# Nanobody design review: a DUF59 domain-containing protein

Target, a DUF59 domain-containing protein: MLTCNYPPEALKNKIFEEISNIRDPESGQTLREKKLIDYIHINDENVAVVFGPPNKFSLKSTCVYIGKKIKQIIIKVCPGKKIKVTIRHHKYEDEINNIISKS

Starting nanobody: EVQLVESGGGLVQAGGSLRLSCAASGRTSGIYVMGWFRQAPGKERTFVARIRWSDGSTYYADSVKGRFTISRDNAKNTVYLQMNSLKPEDTAIYYCAAHVMDPNYNGDWYWGQGTQVTVSS

Predicted structure:
Amino acid sequence: MLTCNYPPEALKNKIFEEISNIRDPESGQTLREKKLIDYIHINDENVAVVFGPPNKFSLKSTCVYIGKKIKQIIIKVCPGKKIKVTIRHHKYEDEINNIISKS
Amino acid sequence: EVQLVESGGGLVQAGGSLRLSCAASGRTSGIYVMGWFRQAPGKERTFVARIRWSDGSTYYADSVKGRFTISRDNAKNTVYLQMNSLKPEDTAIYYCAAHVMDPNYNGDWYWGQGTQVTVSS
Repeated sequence: MLTCNYPPEALKNKIFEEISNIRDPESGQTLREKKLIDYIHINDENVAVVFGPPNKFSLKSTCVYIGKKIKQIIIKVCPGKKIKVTIRHHKYEDEINNIISKS
Repeated sequence: EVQLVESGGGLVQAGGSLRLSCAASGRTSGIYVMGWFRQAPGKERTFVARIRWSDGSTYYADSVKGRFTISRDNAKNTVYLQMNSLKPEDTAIYYCAAHVMDPNYNGDWYWGQGTQVTVSS
């Protein structure tokens, strides 16, 4: 069984660096450039990330893609944590979050 | 895998026009967005324009809005960039780019080799 061996502060920094380089599939700009990562919260069992859409009218598929990519990166960086990735500030955020959670 | 081939670059005087083309081949069924970026000497690659494949909607960088027009030919998986009123600051290598996404929302960006556009004063 794989476990996460990063110290908490180093883990937060590593996750932020990796997910900030994700490119928005509509513009090709990074999450860093668009400042779309709202916060990252880590405890012993869990990693939670909240992000925003590239813009108010971004397609559902764009937002799901970004959320899934964040999830995939966290799994790779620190396997064994429970992961929750949530979008806020989108008209269809409930539907998008439901799809992200199931992925 | 998707291959992108640009054409249409060249040397033009300020105020002139050029039309760039980019053809996508390979596994093109999942094309989500196609568009153009550019890279001036010593600078980072920056966004120029894109067209969204699902609905044909366009988006432009402020620096080119009103002067450049992106369009597509869906039958050929080809995008075009009509560049009018060219300025020396438009001098750059222009890269075609495509984001390809599968039905499970996985995907990546693909890049062409670039075509040089030089605008002389």

The site has two parts. Target loops supply Arg23, Pro25, Glu26, Ser27, Gly28 and Leu59, while a helical surface supplies Ser61, Thr62, Val64, Tyr65, Lys68, Lys69 and Gln72. The nanobody meets them with all three CDR loops and part of its framework. Numbering is sequential along each chain and follows no antibody scheme.

All structures and binding effects here are computed, and none has been measured in a laboratory. Each mutant carries one edit to the parent, meaning the best design so far.

## Phenylalanine in place of Met101

Modeling suggests that, with phenylalanine in place of Met101, the binder loses much of its affinity. The CDR3 methionine rests against the target's Pro25 and Tyr65, whereas the mutant cannot be placed reliably. A rigid ring probably fits poorly where a flexible chain can bend between two target rings. Met101 stays.

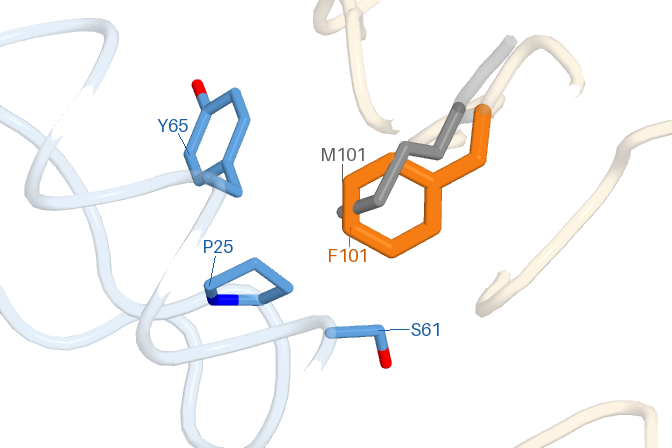
Phenylalanine (orange) in place of Met101 (gray), with the target's Pro25, Ser61 and Tyr65 (blue). Each close-up shows one of several predicted models, with close polar atoms joined by dashes; the text goes by what most predictions agree on, which may be fewer bonds.

## Methionine in place of Ser54

According to the prediction, methionine in place of Ser54 makes the binder no better or worse at holding the target. Both side chains only graze the target's Leu59, so this CDR2 position seems too peripheral for extra hydrophobic surface to pay. The parent keeps its serine.

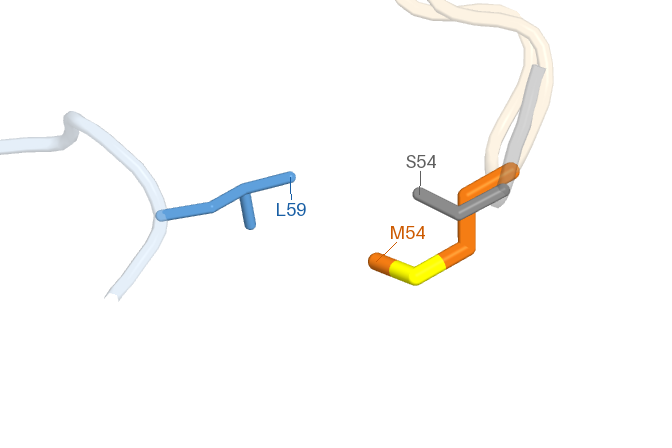
Methionine in place of Ser54, with the target's Leu59.

## Phenylalanine in place of Tyr105

With phenylalanine in place of Tyr105, the binder is expected to underperform the parent. Either ring in this CDR3 position lies against the target's Ser61 and Val64, so the contacts do not explain the loss. The hydroxyl may suit a partly exposed location, and tyrosine is retained.

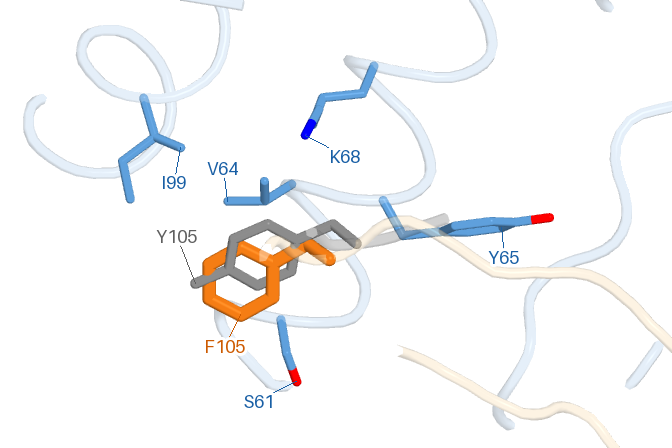
Phenylalanine in place of Tyr105, with the target's Ser61, Val64, Tyr65, Lys68 and Ile99.

## Glutamine in place of Tyr32

The mutant with glutamine in place of Tyr32 looks like a worse binder than the parent in the model. This CDR1 tyrosine packs against the target's Pro25 and Ser61 and hydrogen-bonds to Ser61 and to both the side chain and backbone of Thr62. With glutamine, no dependable binding geometry emerges. An amide can hydrogen-bond, but presumably cannot replace the ring's packing and reach. The edit is dropped.

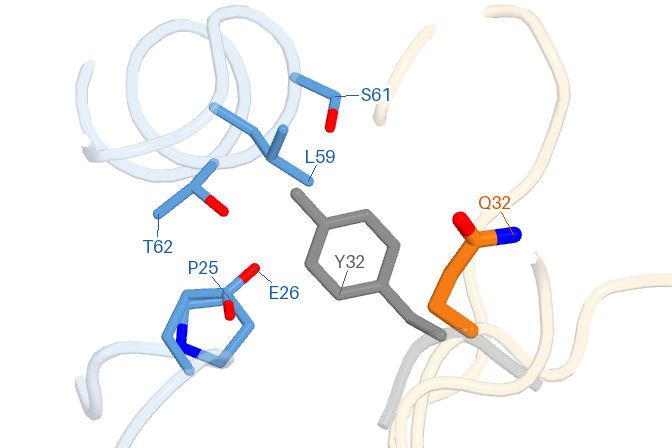
Glutamine in place of Tyr32, with the target's Pro25, Glu26, Leu59, Ser61 and Thr62.

## Threonine in place of Ile31

Modeling suggests that the binder gains affinity with threonine in place of Ile31. Neither residue makes lasting contact with the target, but the interface adjusts. The neighboring Tyr32 trades its hydrogen bond to the target's Ser61 for packing and hydrogen bonding with Glu26. The binder's His99 gains a hydrogen bond to target Tyr65, while its Arg52 leaves target Leu59. The benefit appears indirect, perhaps through a smaller, more polar residue letting CDR1 settle differently. This mutant becomes the parent.

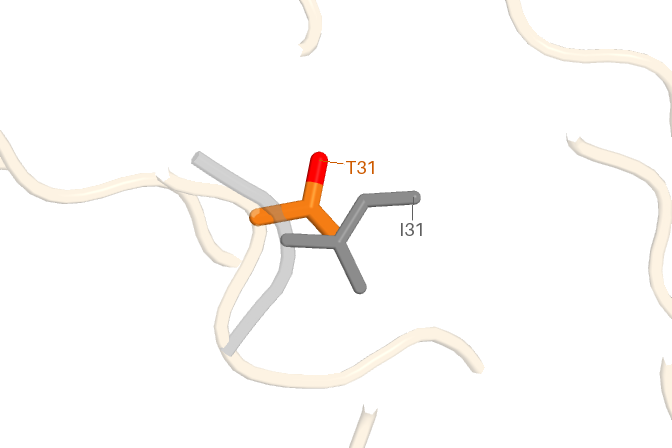
Threonine in place of Ile31, with no target residue near enough to be drawn.

## Glycine in place of Tyr59

The prediction is that glycine in place of Tyr59 makes the binder worse at holding the target. In the parent, this CDR2 ring lies against the target's Ser27, a contact that glycine gives up. New hydrogen bonds from the binder's Tyr32 and Asn106, to target Ser61 and Lys68 respectively, apparently do not compensate. Tyr59 stays.

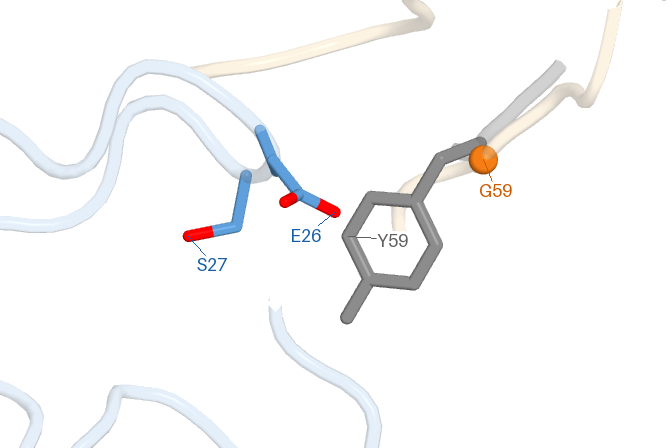
Glycine in place of Tyr59, with the target's Glu26 and Ser27.

## Tyrosine in place of Arg52

As long as it carries tyrosine in place of Arg52, the binder is predicted to fall far short of the parent. The CDR2 arginine forms a salt bridge with the target's Glu26, and the mutant's position on the target is uncertain. A neutral ring cannot balance the carboxylate's charge, which is the likely cost. Arginine is kept.

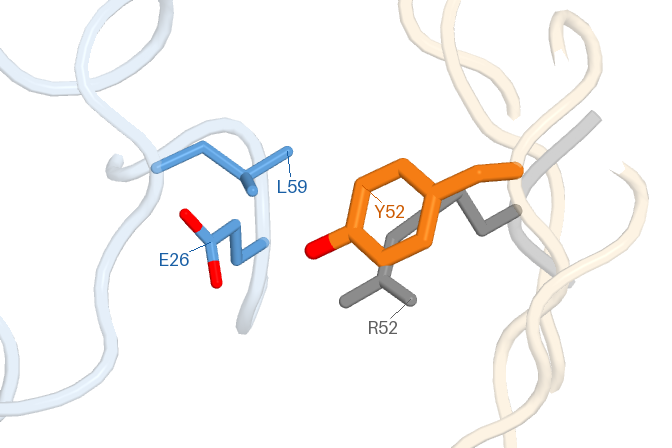
Tyrosine in place of Arg52, with the target's Glu26 and Leu59.

## Arginine in place of Gly107

The mutant with arginine in place of Gly107 looks like a much worse binder in the model. This CDR3 glycine just brushes the target's Tyr65 and Lys69, yet replacing it leaves no credible docked arrangement. There may be no room for a side chain, or the loop may need backbone angles that glycine adopts most easily. The edit is discarded.

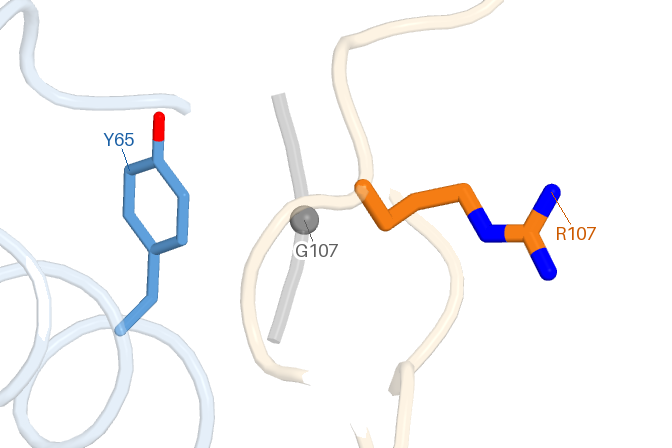
Arginine in place of Gly107, with the target's Tyr65.

## Asparagine in place of Trp109

Modeling suggests that asparagine in place of Trp109 costs the binder affinity. The CDR3 indole covers the target's Arg23 and Pro25 and hydrogen-bonds to the Arg23 backbone. Asparagine keeps no steady hold on the target, probably because it is too short and offers little surface. The binder's Tyr32 also moves from target Glu26 toward Ser61 and Thr62, and its His99 loses the hydrogen bond to target Tyr65. Tryptophan remains.

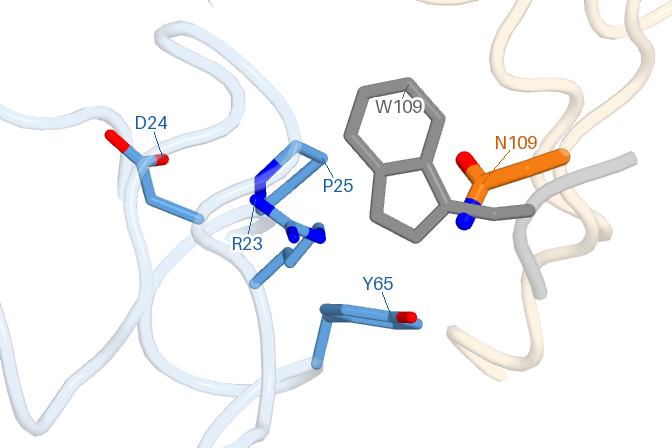
Asparagine in place of Trp109, with the target's Arg23, Asp24, Pro25 and Tyr65.

## Tyrosine in place of Arg50

According to the prediction, tyrosine in place of Arg50 weakens the binder's hold. This CDR2 arginine engages the target's Glu26 through a salt bridge and a hydrogen bond to its backbone. Tyrosine still hydrogen-bonds to Glu26 and packs against it and Ser27, but neutral contacts seem an incomplete substitute for charge pairing. The binder's Val33 also loses its packing against target Pro25. Arg50 stays.

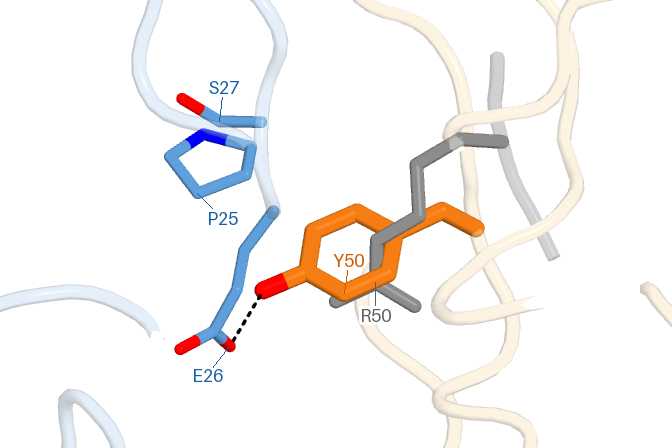
Tyrosine in place of Arg50, with the target's Pro25, Glu26 and Ser27.

## Lysine in place of Tyr32

With lysine in place of Tyr32, the binder is expected to trail the parent by a wide margin. The parent's tyrosine packs against the target's Pro25 and Glu26 and hydrogen-bonds to Glu26 and Thr62. Lysine makes no persistent contact, despite the acidic residue nearby, and the adjacent Val33 loses target Pro25. Positive charge apparently cannot stand in for the ring, and the parent is unchanged.

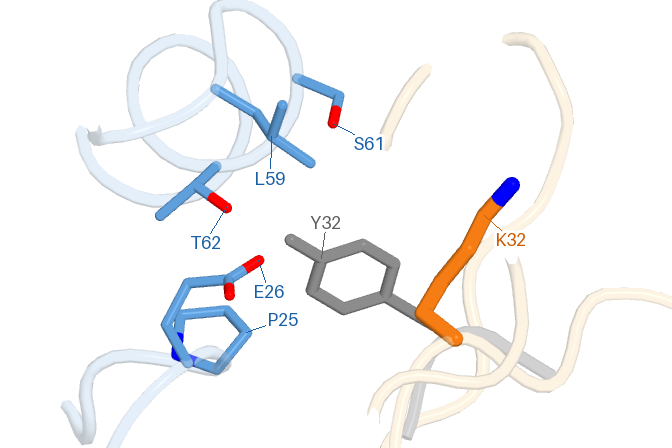
Lysine in place of Tyr32, with the target's Pro25, Glu26, Leu59, Ser61 and Thr62.

## Methionine in place of Gly107

The mutant with methionine in place of Gly107 looks far weaker than the parent in the model. Glycine's light touch on the target's Tyr65 and Lys69 again gives way to an unresolved binding mode. Since methionine is neutral, crowding or backbone strain is a likelier cause than charge. Glycine is retained.

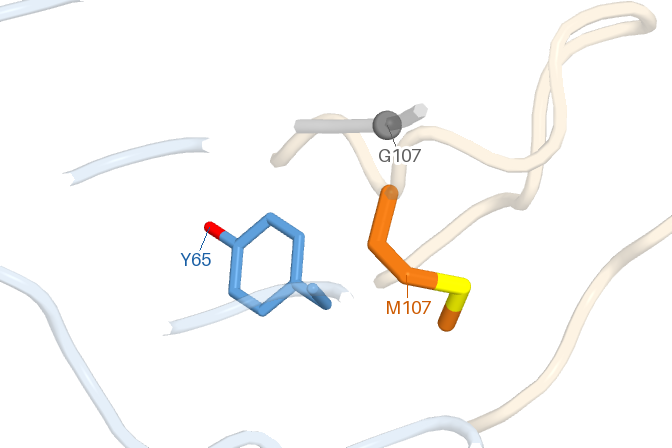
Methionine in place of Gly107, with the mutant overlaid on the parent's pose and the target's Tyr65 shown.

## Glutamine in place of Asp108

Modeling suggests that, with glutamine in place of Asp108, the binder gains affinity. The CDR3 aspartate forms a salt bridge with the target's Lys69, whereas glutamine has no regular partner on the target. Meanwhile the binder's Tyr32 stops packing against target Glu26, packs against Ser61, and gains hydrogen bonds to Ser61 and the Thr62 backbone. Exposed salt bridges often contribute little, and releasing this one may let the binder seat better, though the contacts do not settle the cause. Gln108 joins Thr31 in the new parent.

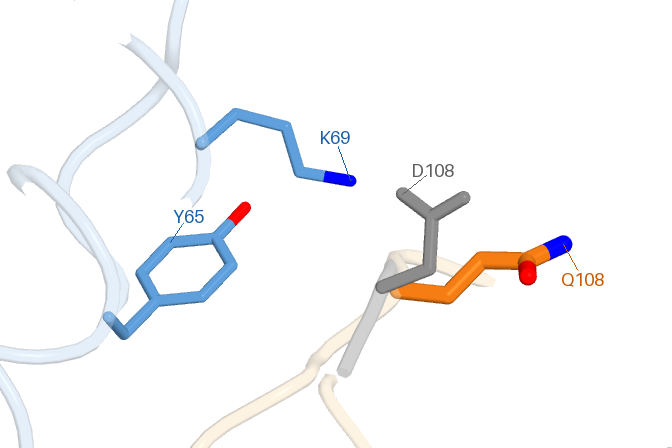
Glutamine in place of Asp108, with the target's Tyr65 and Lys69.

## Asparagine in place of Tyr59

The prediction is that asparagine in place of Tyr59 makes the binder much worse at holding the target. Where tyrosine rests on the target's Ser27, asparagine only skims Glu26 and Ser27. The binder shifts, and its Tyr32 loses contact with target Pro25 and Ser61. The ring at position 59 may therefore help orient the whole nanobody, and it stays.

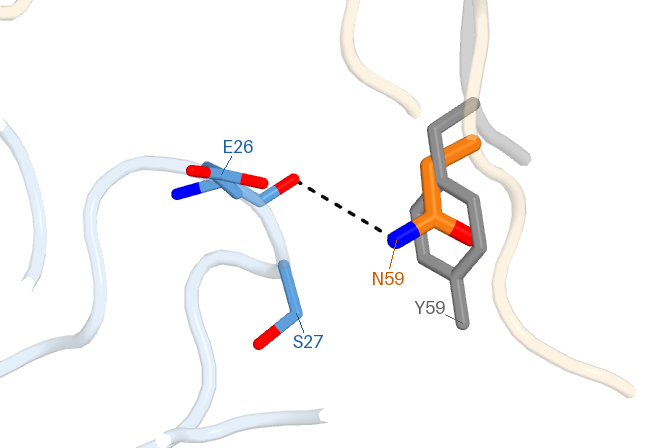
Asparagine in place of Tyr59, with the target's Glu26 and Ser27.

## Glutamate in place of Gly107

As long as it carries glutamate in place of Gly107, the binder is predicted to lag far behind the parent. The glycine backbone now hydrogen-bonds to the target's Lys69. Although glutamate could in principle pair with that lysine, the mutant yields no trustworthy complex. Positive, neutral and negative side chains all fare badly, which points to space or backbone shape. Gly107 is kept.

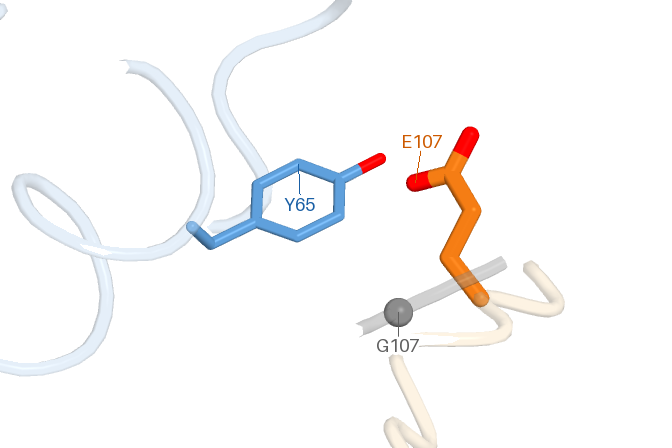
Glutamate in place of Gly107, with the target's Tyr65.

## Leucine in place of Tyr59

The mutant with leucine in place of Tyr59 looks like a far poorer binder in the model. Leucine scarcely reaches the target's Ser27. Despite some new packing elsewhere, framework Phe37 and Phe47 lose target Arg23 and Gly28 respectively, and the binder's Gly107 loses its hydrogen bond to target Lys69. Hydrophobicity alone seems no replacement for the ring, so tyrosine remains. The contacts leave unclear why glycine, tried on an earlier parent, costs less than leucine or asparagine.

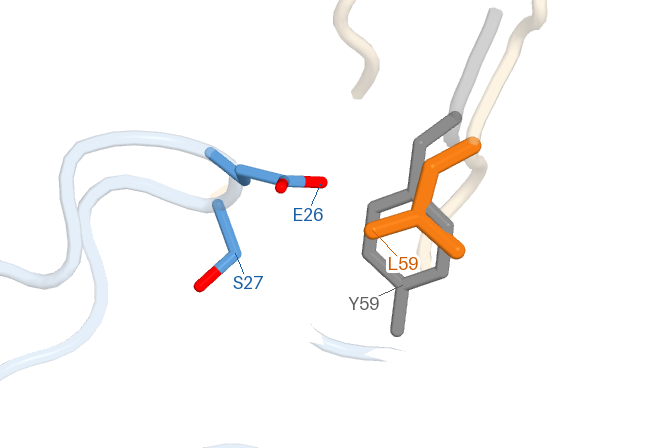
Leucine in place of Tyr59, with the target's Glu26 and Ser27.

## Leucine in place of His99

Modeling suggests that leucine in place of His99 raises the binder's affinity. Both residues, at the base of CDR3, pack against the target's Pro25 and Tyr65. Histidine's hydrogen bond to Tyr65 disappears, and the binder's Trp109 takes up that partner while releasing the target's Arg23 backbone. The binder's Asn106 also loses a hydrogen bond to target Lys68. A nonpolar side chain plausibly suits the space between the two target rings, with tryptophan meeting the polar need. Leu99 is carried forward.

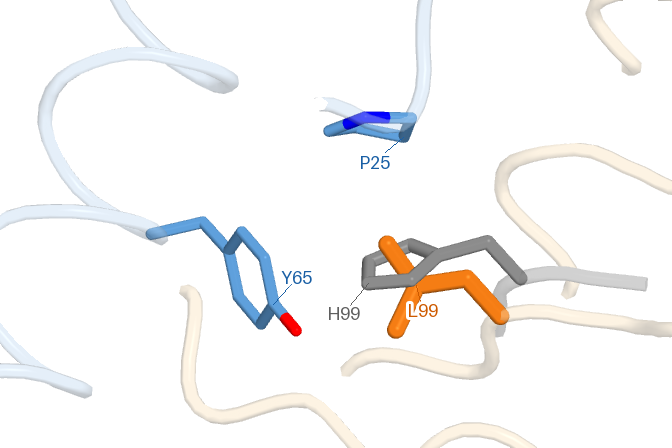
Leucine in place of His99, with the target's Pro25 and Tyr65.

## Histidine in place of Tyr32

According to the prediction, histidine in place of Tyr32 makes the binder worse at holding the target. Histidine keeps the packing against the target's Pro25 and hydrogen-bonds to Glu26, but gives up tyrosine's contacts with Ser61 and Thr62. The smaller ring seems unable to span from loop to helix. Tyr32 stays.

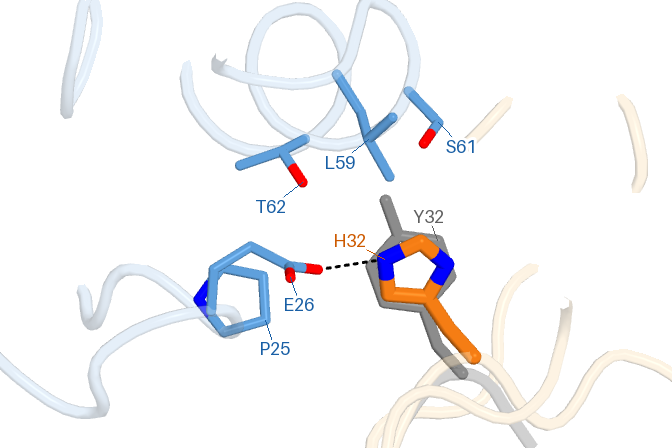
Histidine in place of Tyr32, with the target's Pro25, Glu26, Leu59, Ser61 and Thr62.

## The resulting design

The best design has threonine in place of Ile31, leucine in place of His99 and glutamine in place of Asp108. It is predicted to bind far better than the starting nanobody, and its interface is modeled with confidence.

Final nanobody: EVQLVESGGGLVQAGGSLRLSCAASGRTSGTYVMGWFRQAPGKERTFVARIRWSDGSTYYADSVKGRFTISRDNAKNTVYLQMNSLKPEDTAIYYCAALVMDPNYNGQWYWGQGTQVTVSS

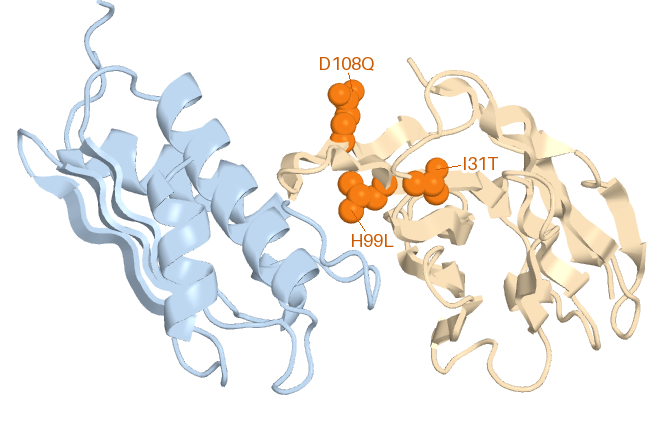
The final complex, with the target in pale blue, the binder in pale orange and the side chains that differ from the start as orange spheres.

## What this target wants

The predictions favor hydrophobic packing around the target's Pro25 and Tyr65, supplied by leucine at binder position 99, flexible methionine at 101 and tryptophan at 109. They favor arginines at 50 and 52 to pair with target Glu26, and tyrosines at three positions: 32 to link target Pro25 with Ser61 and Thr62, 59 to cover Ser27, and 105 to lie against Ser61 and Val64.

In the final model, the binder's Val33, Phe37 and Phe47 add packing along the target loop, while its Asn104 and Asn106 hydrogen-bond to target Lys68 and Gln72. These positions are untested. Neutral polar residues are favored at binder positions 31 and 108, apparently for indirect reasons, and position 54 is indifferent between serine and methionine.

The predictions argue against adding a side chain at Gly107, putting phenylalanine at 101, exchanging either arginine for tyrosine, or giving up the interface tyrosines and tryptophan. They also caution against protecting every polar contact, since the binder's modeled affinity rises without the Asp108 salt bridge and the His99 hydrogen bond.